Client: A tryptophan near the start of my target's chain sits on a loop, in a site crowded with acidic residues. The target is a DUF4259 domain-containing protein from Actinomycetes, possibly just one domain of it: MGTWGTGPFDSDTAEDFLDELEERPASQRVAVIENTFRAAIEAAGSPNAPVLPEEVVAAAAVVAANVPAGSSFSWNEEYPDITEWLMKPIMPDLALTAIRALEMTLPADGWFWRSWVDAGEREEAQATIDSLRSVLRLVGES

My starting design is an 80-residue minibinder: SVPEEDLERLIREAVALYEEAKRTGDPKVRRKLYKLVKHFFRDNGFSFKAYRRVRKEMIAMLKRGAPASELEALLRRYLQ

Computed backbone of the complex, before any changes:
């Protein structure tokens, strides 16, 4: 079963992740995000992964919100100050790590996508992830 | 078809957050308002697309400083 809502911040898991991230000092948030990505990469394929897919997606969306190409995504509207959450500049290695974490956590033929009841909502959620990767690729290839 | 009592509770809580958001400009208060309404839609079986439309209207209302009666009318229009 997929999440309710197609955006990166819509699930309870994503909301909890963002609440905890915002409670951290701004200087620590990149490290938390980076650790989230690395944990996902190291545990790829493991049923005991220490991070959830929704946390990986939320973390990637926060990175994207803090670069110019990703600052205007509609889902940022729920978090009006999110574009100011991370210290700049966003390093290319963080963006590349985010892309890898997304790919390892959300393979196209994986269980996460099969859990969606509505095919149209699944496609919209997939398009969301594609948009995040595109923005992150611009930063990672700079 | 939401029970009227639940809708009245939502409206009361949402109006309070809306007025505080207008008065303070605090993004955390805006997020509390959006989360309150989002969770109500989800928990009562409404679609994410319906919530997204309401969210965009709430954002527009906040930008123009609309009276809270508009928020009540908006929520009743979508949730009755």

How do they meet?

Consultant: All structures and binding outcomes here come from prediction, not measurement. The binder's second and third helices and their connecting loop surround that tryptophan, target Trp4, while its lysines and arginines meet the target's carboxylates. Each mutant changes a binder residue in the template, meaning the best design so far.

Client: Binder Lys49, on the third helix, only grazes target Glu124. How would Lys49Arg fare against the template?

Consultant: Likely on par, so the template stays. Arginine forms a salt bridge with Glu124, but that pairing apparently adds little.

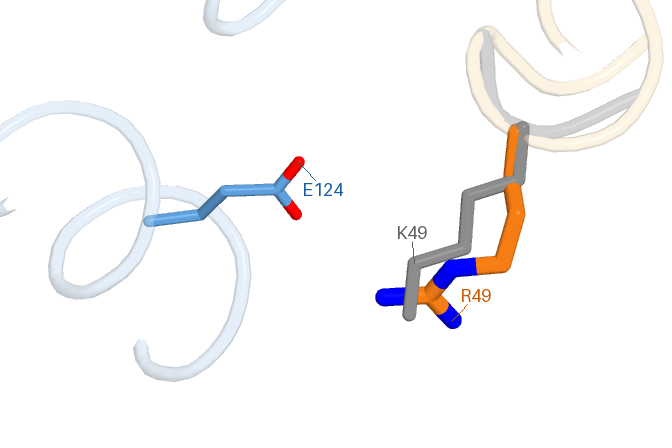
Lys49Arg near target Glu124, with the old side chain gray, the new one orange and target residues blue. Each close-up shows one of several predicted models, with close polar atoms joined by dashes; the text follows the consensus of the predictions, so the two can differ.

Client: Further along that helix, Lys56 forms a salt bridge with target Glu77. Is the interaction likely to be reinforced by Lys56Leu?

Consultant: No, likely undermined. Leucine finds no lasting partner. Binder Lys38 gains a hydrogen bond to the backbone of target Asp10, but that seems not to repay the lost charge pair.

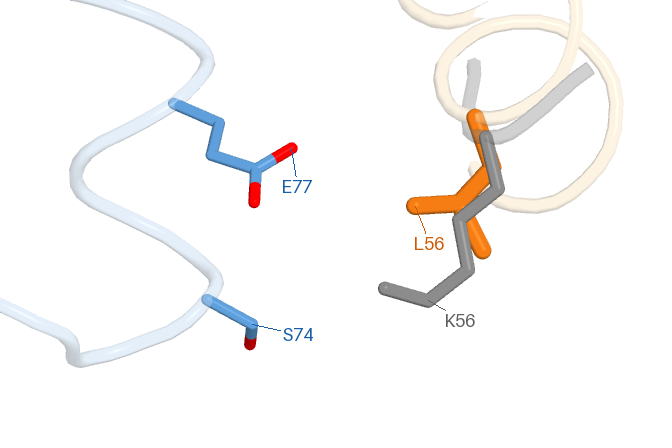
Lys56Leu with target Ser74 and Glu77.

Client: Phe48, early in the third helix, rests against target Trp4, Gly5 and Asp10. Might Phe48His be expected to bind more poorly?

Consultant: No, it should bind better, and it becomes the template. Histidine keeps those contacts and hydrogen-bonds to Asp10, which binder Lys38 now also leans against. A smaller side chain may fit this spot more comfortably; how much the hydrogen bond contributes is uncertain.

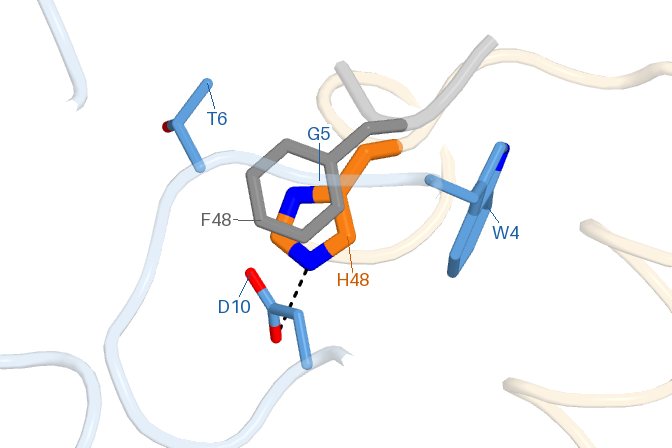
Phe48His with target Trp4, Gly5, Thr6 and Asp10.

Client: Arg42, on the second helix, lies against target Trp4 and pairs with Asp12. Does Arg42Tyr reduce predicted binding?

Consultant: Yes, sharply, and no reliable binding arrangement emerges. Arginine can both cover an aromatic ring and balance an acid, whereas tyrosine presumably manages the former at best.

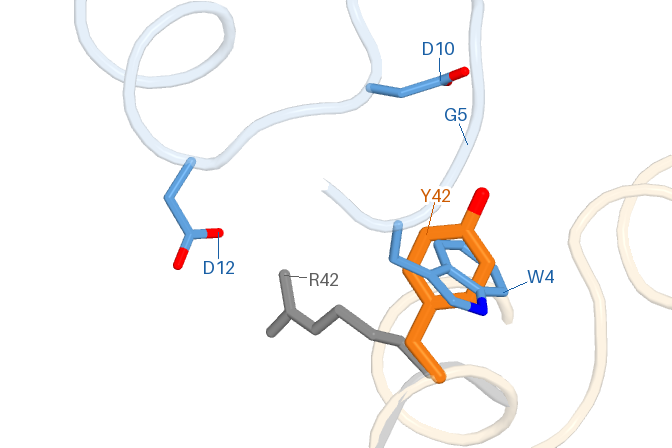
Arg42Tyr laid onto the template's pose, with target Trp4, Gly5, Asp10 and Asp12.

Client: Lys38, a turn earlier, touches target Trp4, hydrogen-bonds to the Phe9 backbone and forms salt bridges with Asp10, Glu15 and Glu78. Were the binder to carry Lys38Asn, how would it fare?

Consultant: Likely far worse, with its placement on the target left uncertain. Short, neutral asparagine probably cannot reach into that cluster of acids, and has no charge to offset them.

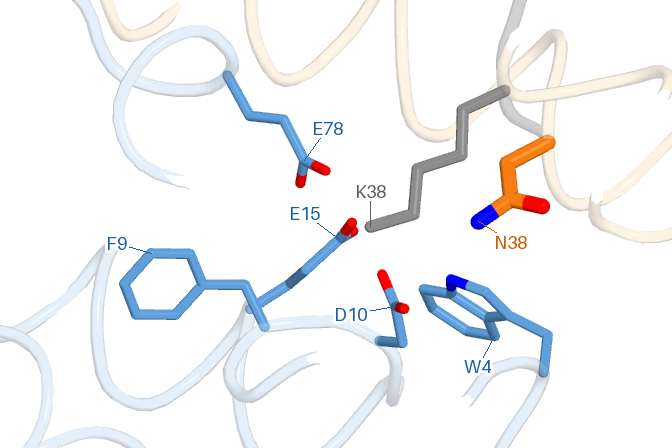
Lys38Asn with target Trp4, Phe9, Asp10, Glu15 and Glu78.

Client: Tyr34, on the same helix, leans on target Glu78. Is Tyr34Arg likely to strengthen the interaction?

Consultant: No, it is likely to weaken it severely, and the mutant has no dependable docking position. Even beside an acid, positive charge is not automatically useful. The ring may supply a firm, flat surface that flexible arginine lacks.

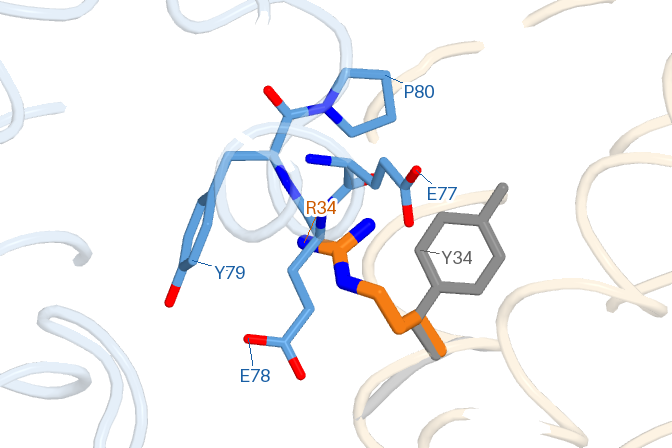
Tyr34Arg overlaid on the template's pose, with target Glu77, Glu78, Tyr79 and Pro80.

Client: On the third helix, Arg55 forms salt bridges with target Glu77 and Glu78. Might we expect poorer binding from Arg55Tyr?

Consultant: Yes, much poorer binding is expected. Tyrosine makes no sustained contact, and binder Pro27, Lys38 and Phe41 lose packing against target Pro80, Glu78 and Trp4, respectively. New contacts elsewhere, including binder Tyr51 with target Asp10, do not compensate. Arginine's hold on the adjacent glutamates probably steadies the wider interface.

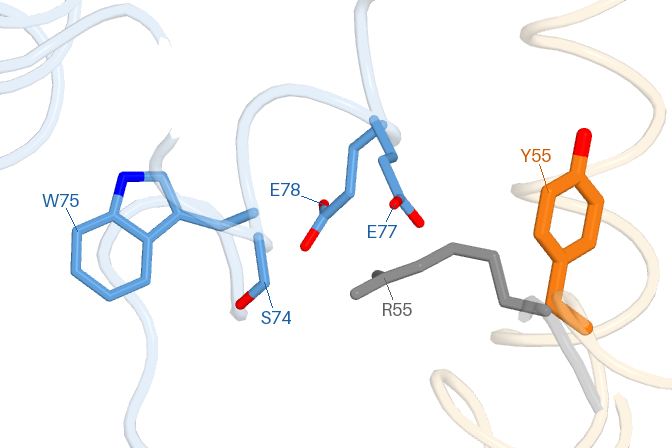
Arg55Tyr with target Ser74, Trp75, Glu77 and Glu78.

Client: Lys35, on the second helix, lies along target Glu15 and pairs with Asp19. Does Lys35Gln lower the predicted affinity?

Consultant: Yes, greatly, and how the mutant would sit is unresolved. Glutamine is polar and fairly long but neutral, which suggests that these acids need a charged partner.

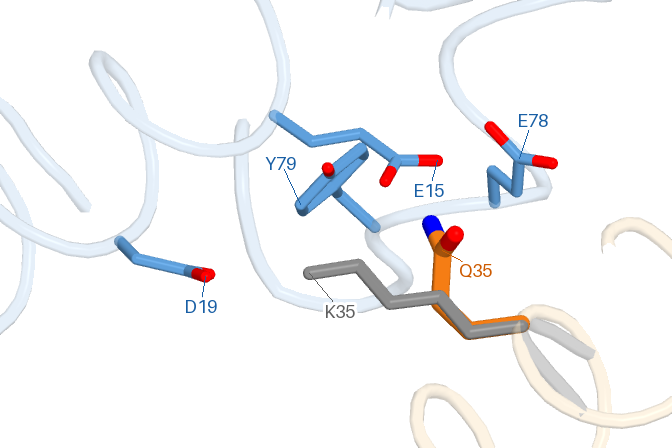
Lys35Gln placed on the template's pose, with target Glu15, Asp19, Glu78 and Tyr79.

Client: Near the start of that helix, Lys28 just brushes target Glu22. How would Lys28Glu compare with the template?

Consultant: Likely far worse, with no convincing complex. Losing so light a contact hardly explains that. More plausibly, the new negative charge repels Glu22 and the acidic surface around it.

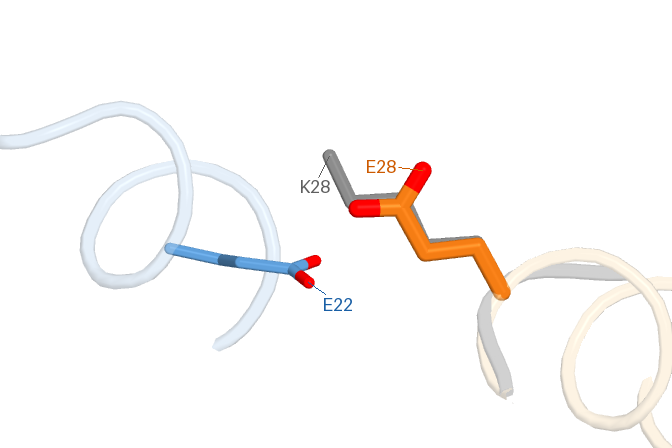
Lys28Glu superimposed on the template's pose, beside target Glu22.

Client: Arg31, a turn further on, pairs with target Glu22 and Asp81 and rests on Tyr79. Is Arg31Lys likely to reinforce the interaction?

Consultant: No, it is likely to undermine it badly, leaving no trustworthy binding geometry. The charge is unchanged, so arginine's longer reach and flat guanidinium group probably matter between the acids and the ring.

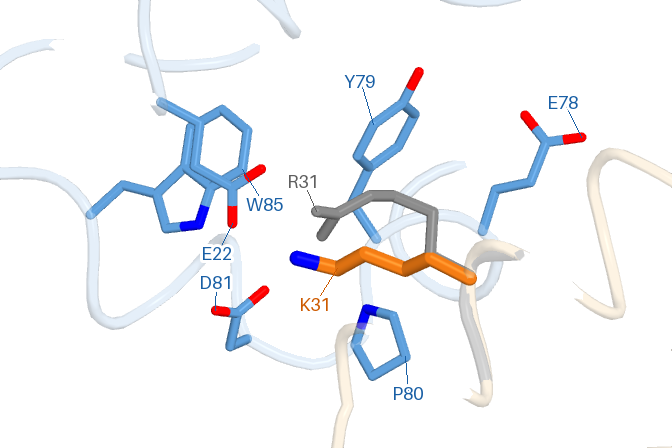
Arg31Lys laid onto the template's pose, with target Glu22, Tyr79 and Asp81 among the residues drawn.

Client: Back to Lys38, held among target Trp4, Phe9, Asp10, Glu15 and Glu78. Might Lys38Arg be expected to bind less well?

Consultant: Yes, far weaker binding is expected. The binder shifts, and the arginine pairs with target Asp12, Glu15, Asp16 and Asp19. Binder Lys35 picks up target Glu23, but Pro27, Arg30 and Tyr34 lose packing against the target's stretch from Glu78 to Asp81. The original niche seems to fit lysine's compact tip, and salt bridges elsewhere are no substitute.

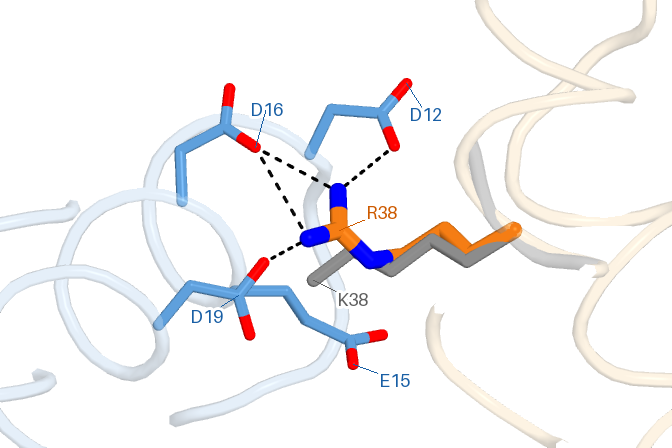
Lys38Arg with the old binder laid onto the new pose, showing target Asp12, Glu15, Asp16 and Asp19.

Client: Arg30, on the second helix, sits against target Pro80. Does Arg30Gln reduce binding in the prediction?

Consultant: No, it increases predicted binding, so it joins His48 in the template. Glutamine still touches Pro80, binder Tyr34 now does too, and Lys28 settles against target Glu22. Meanwhile binder Arg31 loses its salt bridge to target Asp81, and Arg52 its bridge to Glu124. Proline offers no charge to pair with, so a smaller, neutral neighbour may allow closer packing.

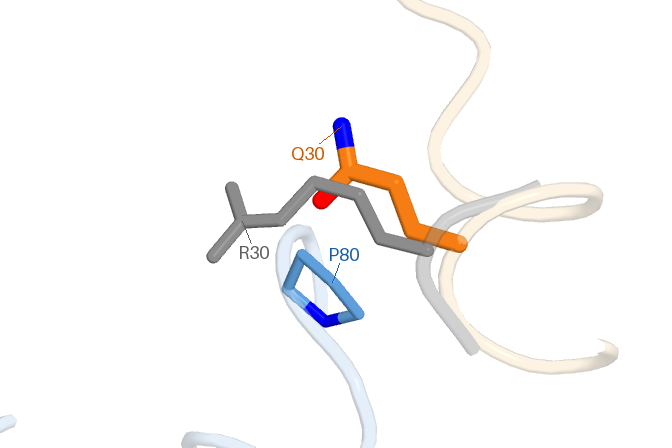
Arg30Gln beside target Pro80.

Client: Ala50, on the third helix, has no regular partner on the target. Were the binder to carry Ala50Ser, how would it do?

Consultant: Likely level with the template, which keeps alanine. Serine makes no lasting contact either, so its hydroxyl presumably has nothing to offer the interface.

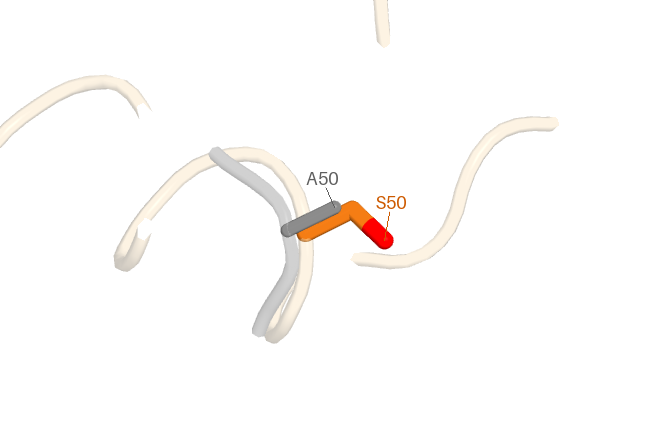
Ala50Ser, with no target residue near enough to draw.

Client: Lys38 still sits by target Trp4 and Phe9, pairing with Asp10, Glu15 and Glu78. Is Lys38Tyr likely to reinforce binding?

Consultant: No, it is likely to erode it severely, and no credible docked arrangement appears. A bulky, neutral ring cannot form those salt bridges. With the asparagine and arginine mutants, this suggests the position needs both lysine's charge and its shape.

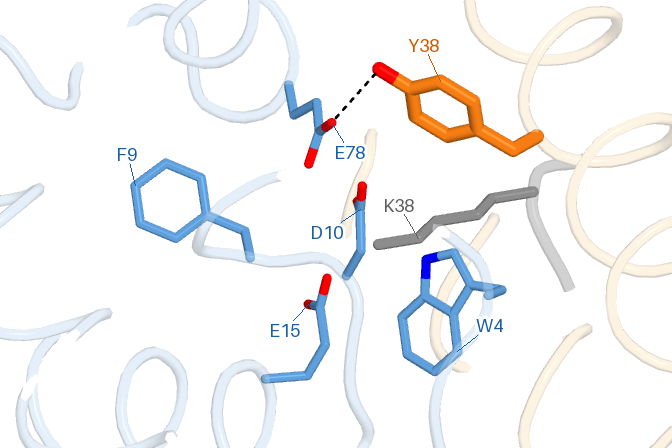
Lys38Tyr with target Trp4, Phe9, Asp10, Glu15 and Glu78.

Client: His48 touches target Trp4 and Gly5 and hydrogen-bonds to Asp10. Might His48Ile be expected to bind more weakly?

Consultant: No, binding should be similar, and histidine stays. Isoleucine keeps the packing without the hydrogen bond. Binder Arg52 now pairs with Asp10, while Lys38 and Arg55 lose packing against target Glu78. The hydrogen bond therefore looks dispensable, and being smaller than phenylalanine may be what suits both residues.

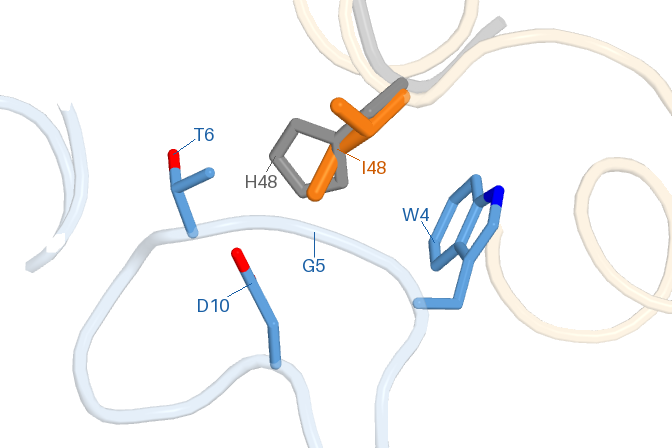
His48Ile with target Trp4, Gly5, Thr6 and Asp10.

Client: Glu20, on the first helix, has no settled contact with the target. Does Glu20Arg weaken predicted binding?

Consultant: No, predicted binding holds about level, and the template is unchanged. Arginine finds no partner either, so positive charge away from the interface seems to bring little.

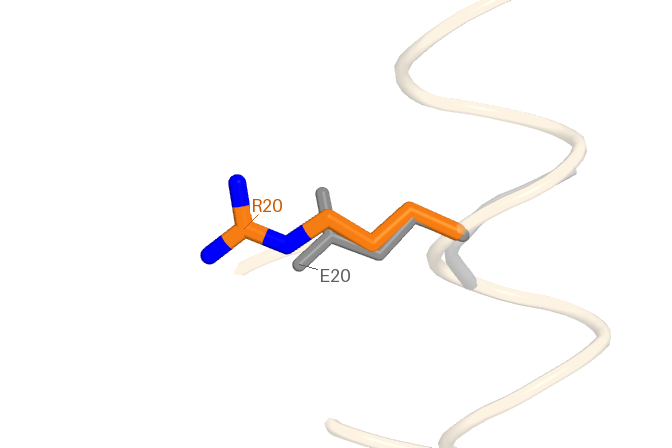
Glu20Arg, with no target residue within drawing range.

Client: Arg52, on the third helix, has no persistent target contact in the current template. How would Arg52Glu fare?

Consultant: Likely better, and it is carried forward. Glutamate has no steady hold on the target either, but binder Lys49 gains a salt bridge with target Glu124, while Lys38 loses some packing against Asp10. Glutamate might ease repulsion among the helix's positive residues. The contacts alone do not explain the gain, since bridging Glu124 did little for Lys49Arg.

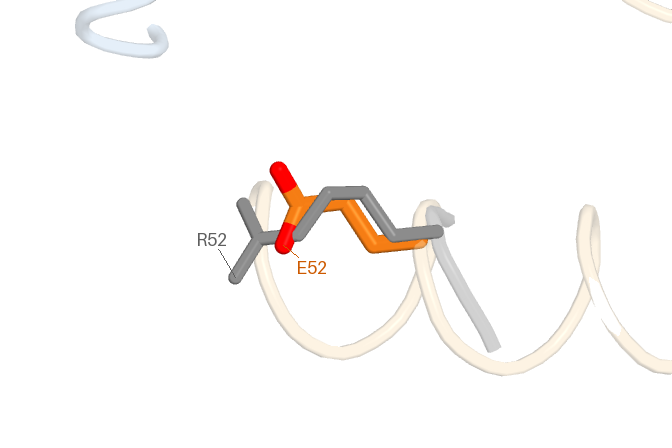
Arg52Glu, with no target residue close enough to show.

Client: Ile59, further along that helix, rests against target Glu77. Is the interaction likely to be reinforced by Ile59Met?

Consultant: No, likely left as is, so isoleucine stays. Methionine touches the same glutamate. Binder Lys38 regains packing against target Asp10, and Tyr34 loses it against Pro80. Either nonpolar side chain seems adequate here.

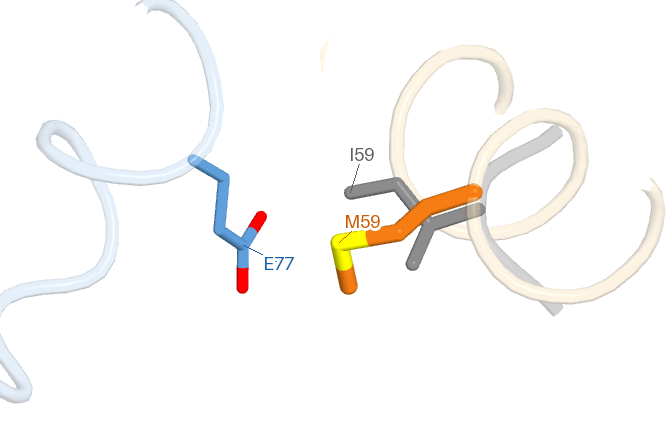
Ile59Met beside target Glu77.

Client: Which design comes out best overall?

Consultant: The one carrying Arg30Gln + Phe48His + Arg52Glu, which is predicted to bind far better than the start, with a confidently modelled interface. Its sequence is: SVPEEDLERLIREAVALYEEAKRTGDPKVQRKLYKLVKHFFRDNGFSHKAYERVRKEMIAMLKRGAPASELEALLRRYLQ

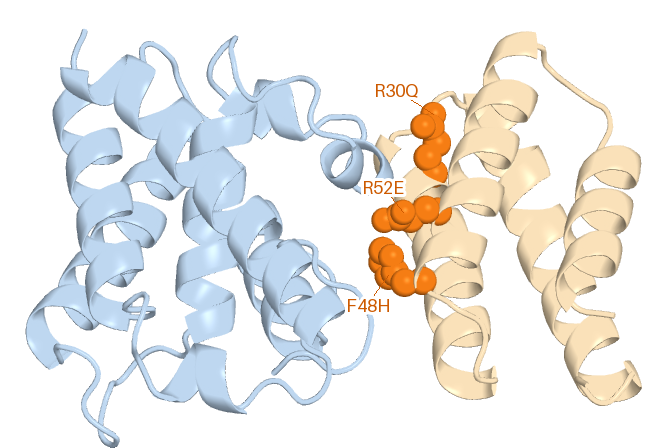
The whole final complex, with the target pale blue, the binder pale orange and the side chains that differ from the start as orange spheres.

Client: So what does this target want from a binder?

Consultant: The predictions favor precisely placed positive charges around a packed target Trp4. Binder position 38 wants lysine among target Asp10, Glu15 and Glu78. Arginine suits position 31 by target Glu22 and Tyr79, position 42 by Trp4 and Asp12, and position 55 by Glu77 and Glu78. Lysine suits position 35 by Asp19 and position 56 by Glu77.

For packing, they favor tyrosine at binder position 34, glutamine over arginine at 30 beside target Pro80, and a medium-sized residue, histidine or isoleucine, at 48. Binder Phe41, Phe46 and Tyr51 also meet Trp4, and His39 meets target Glu15, though no mutant tests them. Positions 20, 49, 50 and 59 tolerate the changes tried, and 52 prefers glutamate.

The predictions argue against neutralizing the central salt bridges, putting an acid at position 28 opposite target Glu22, or treating lysine and arginine as interchangeable at 31 and 38. Positive charge appears to pay where it has an acidic partner and a shape that fits.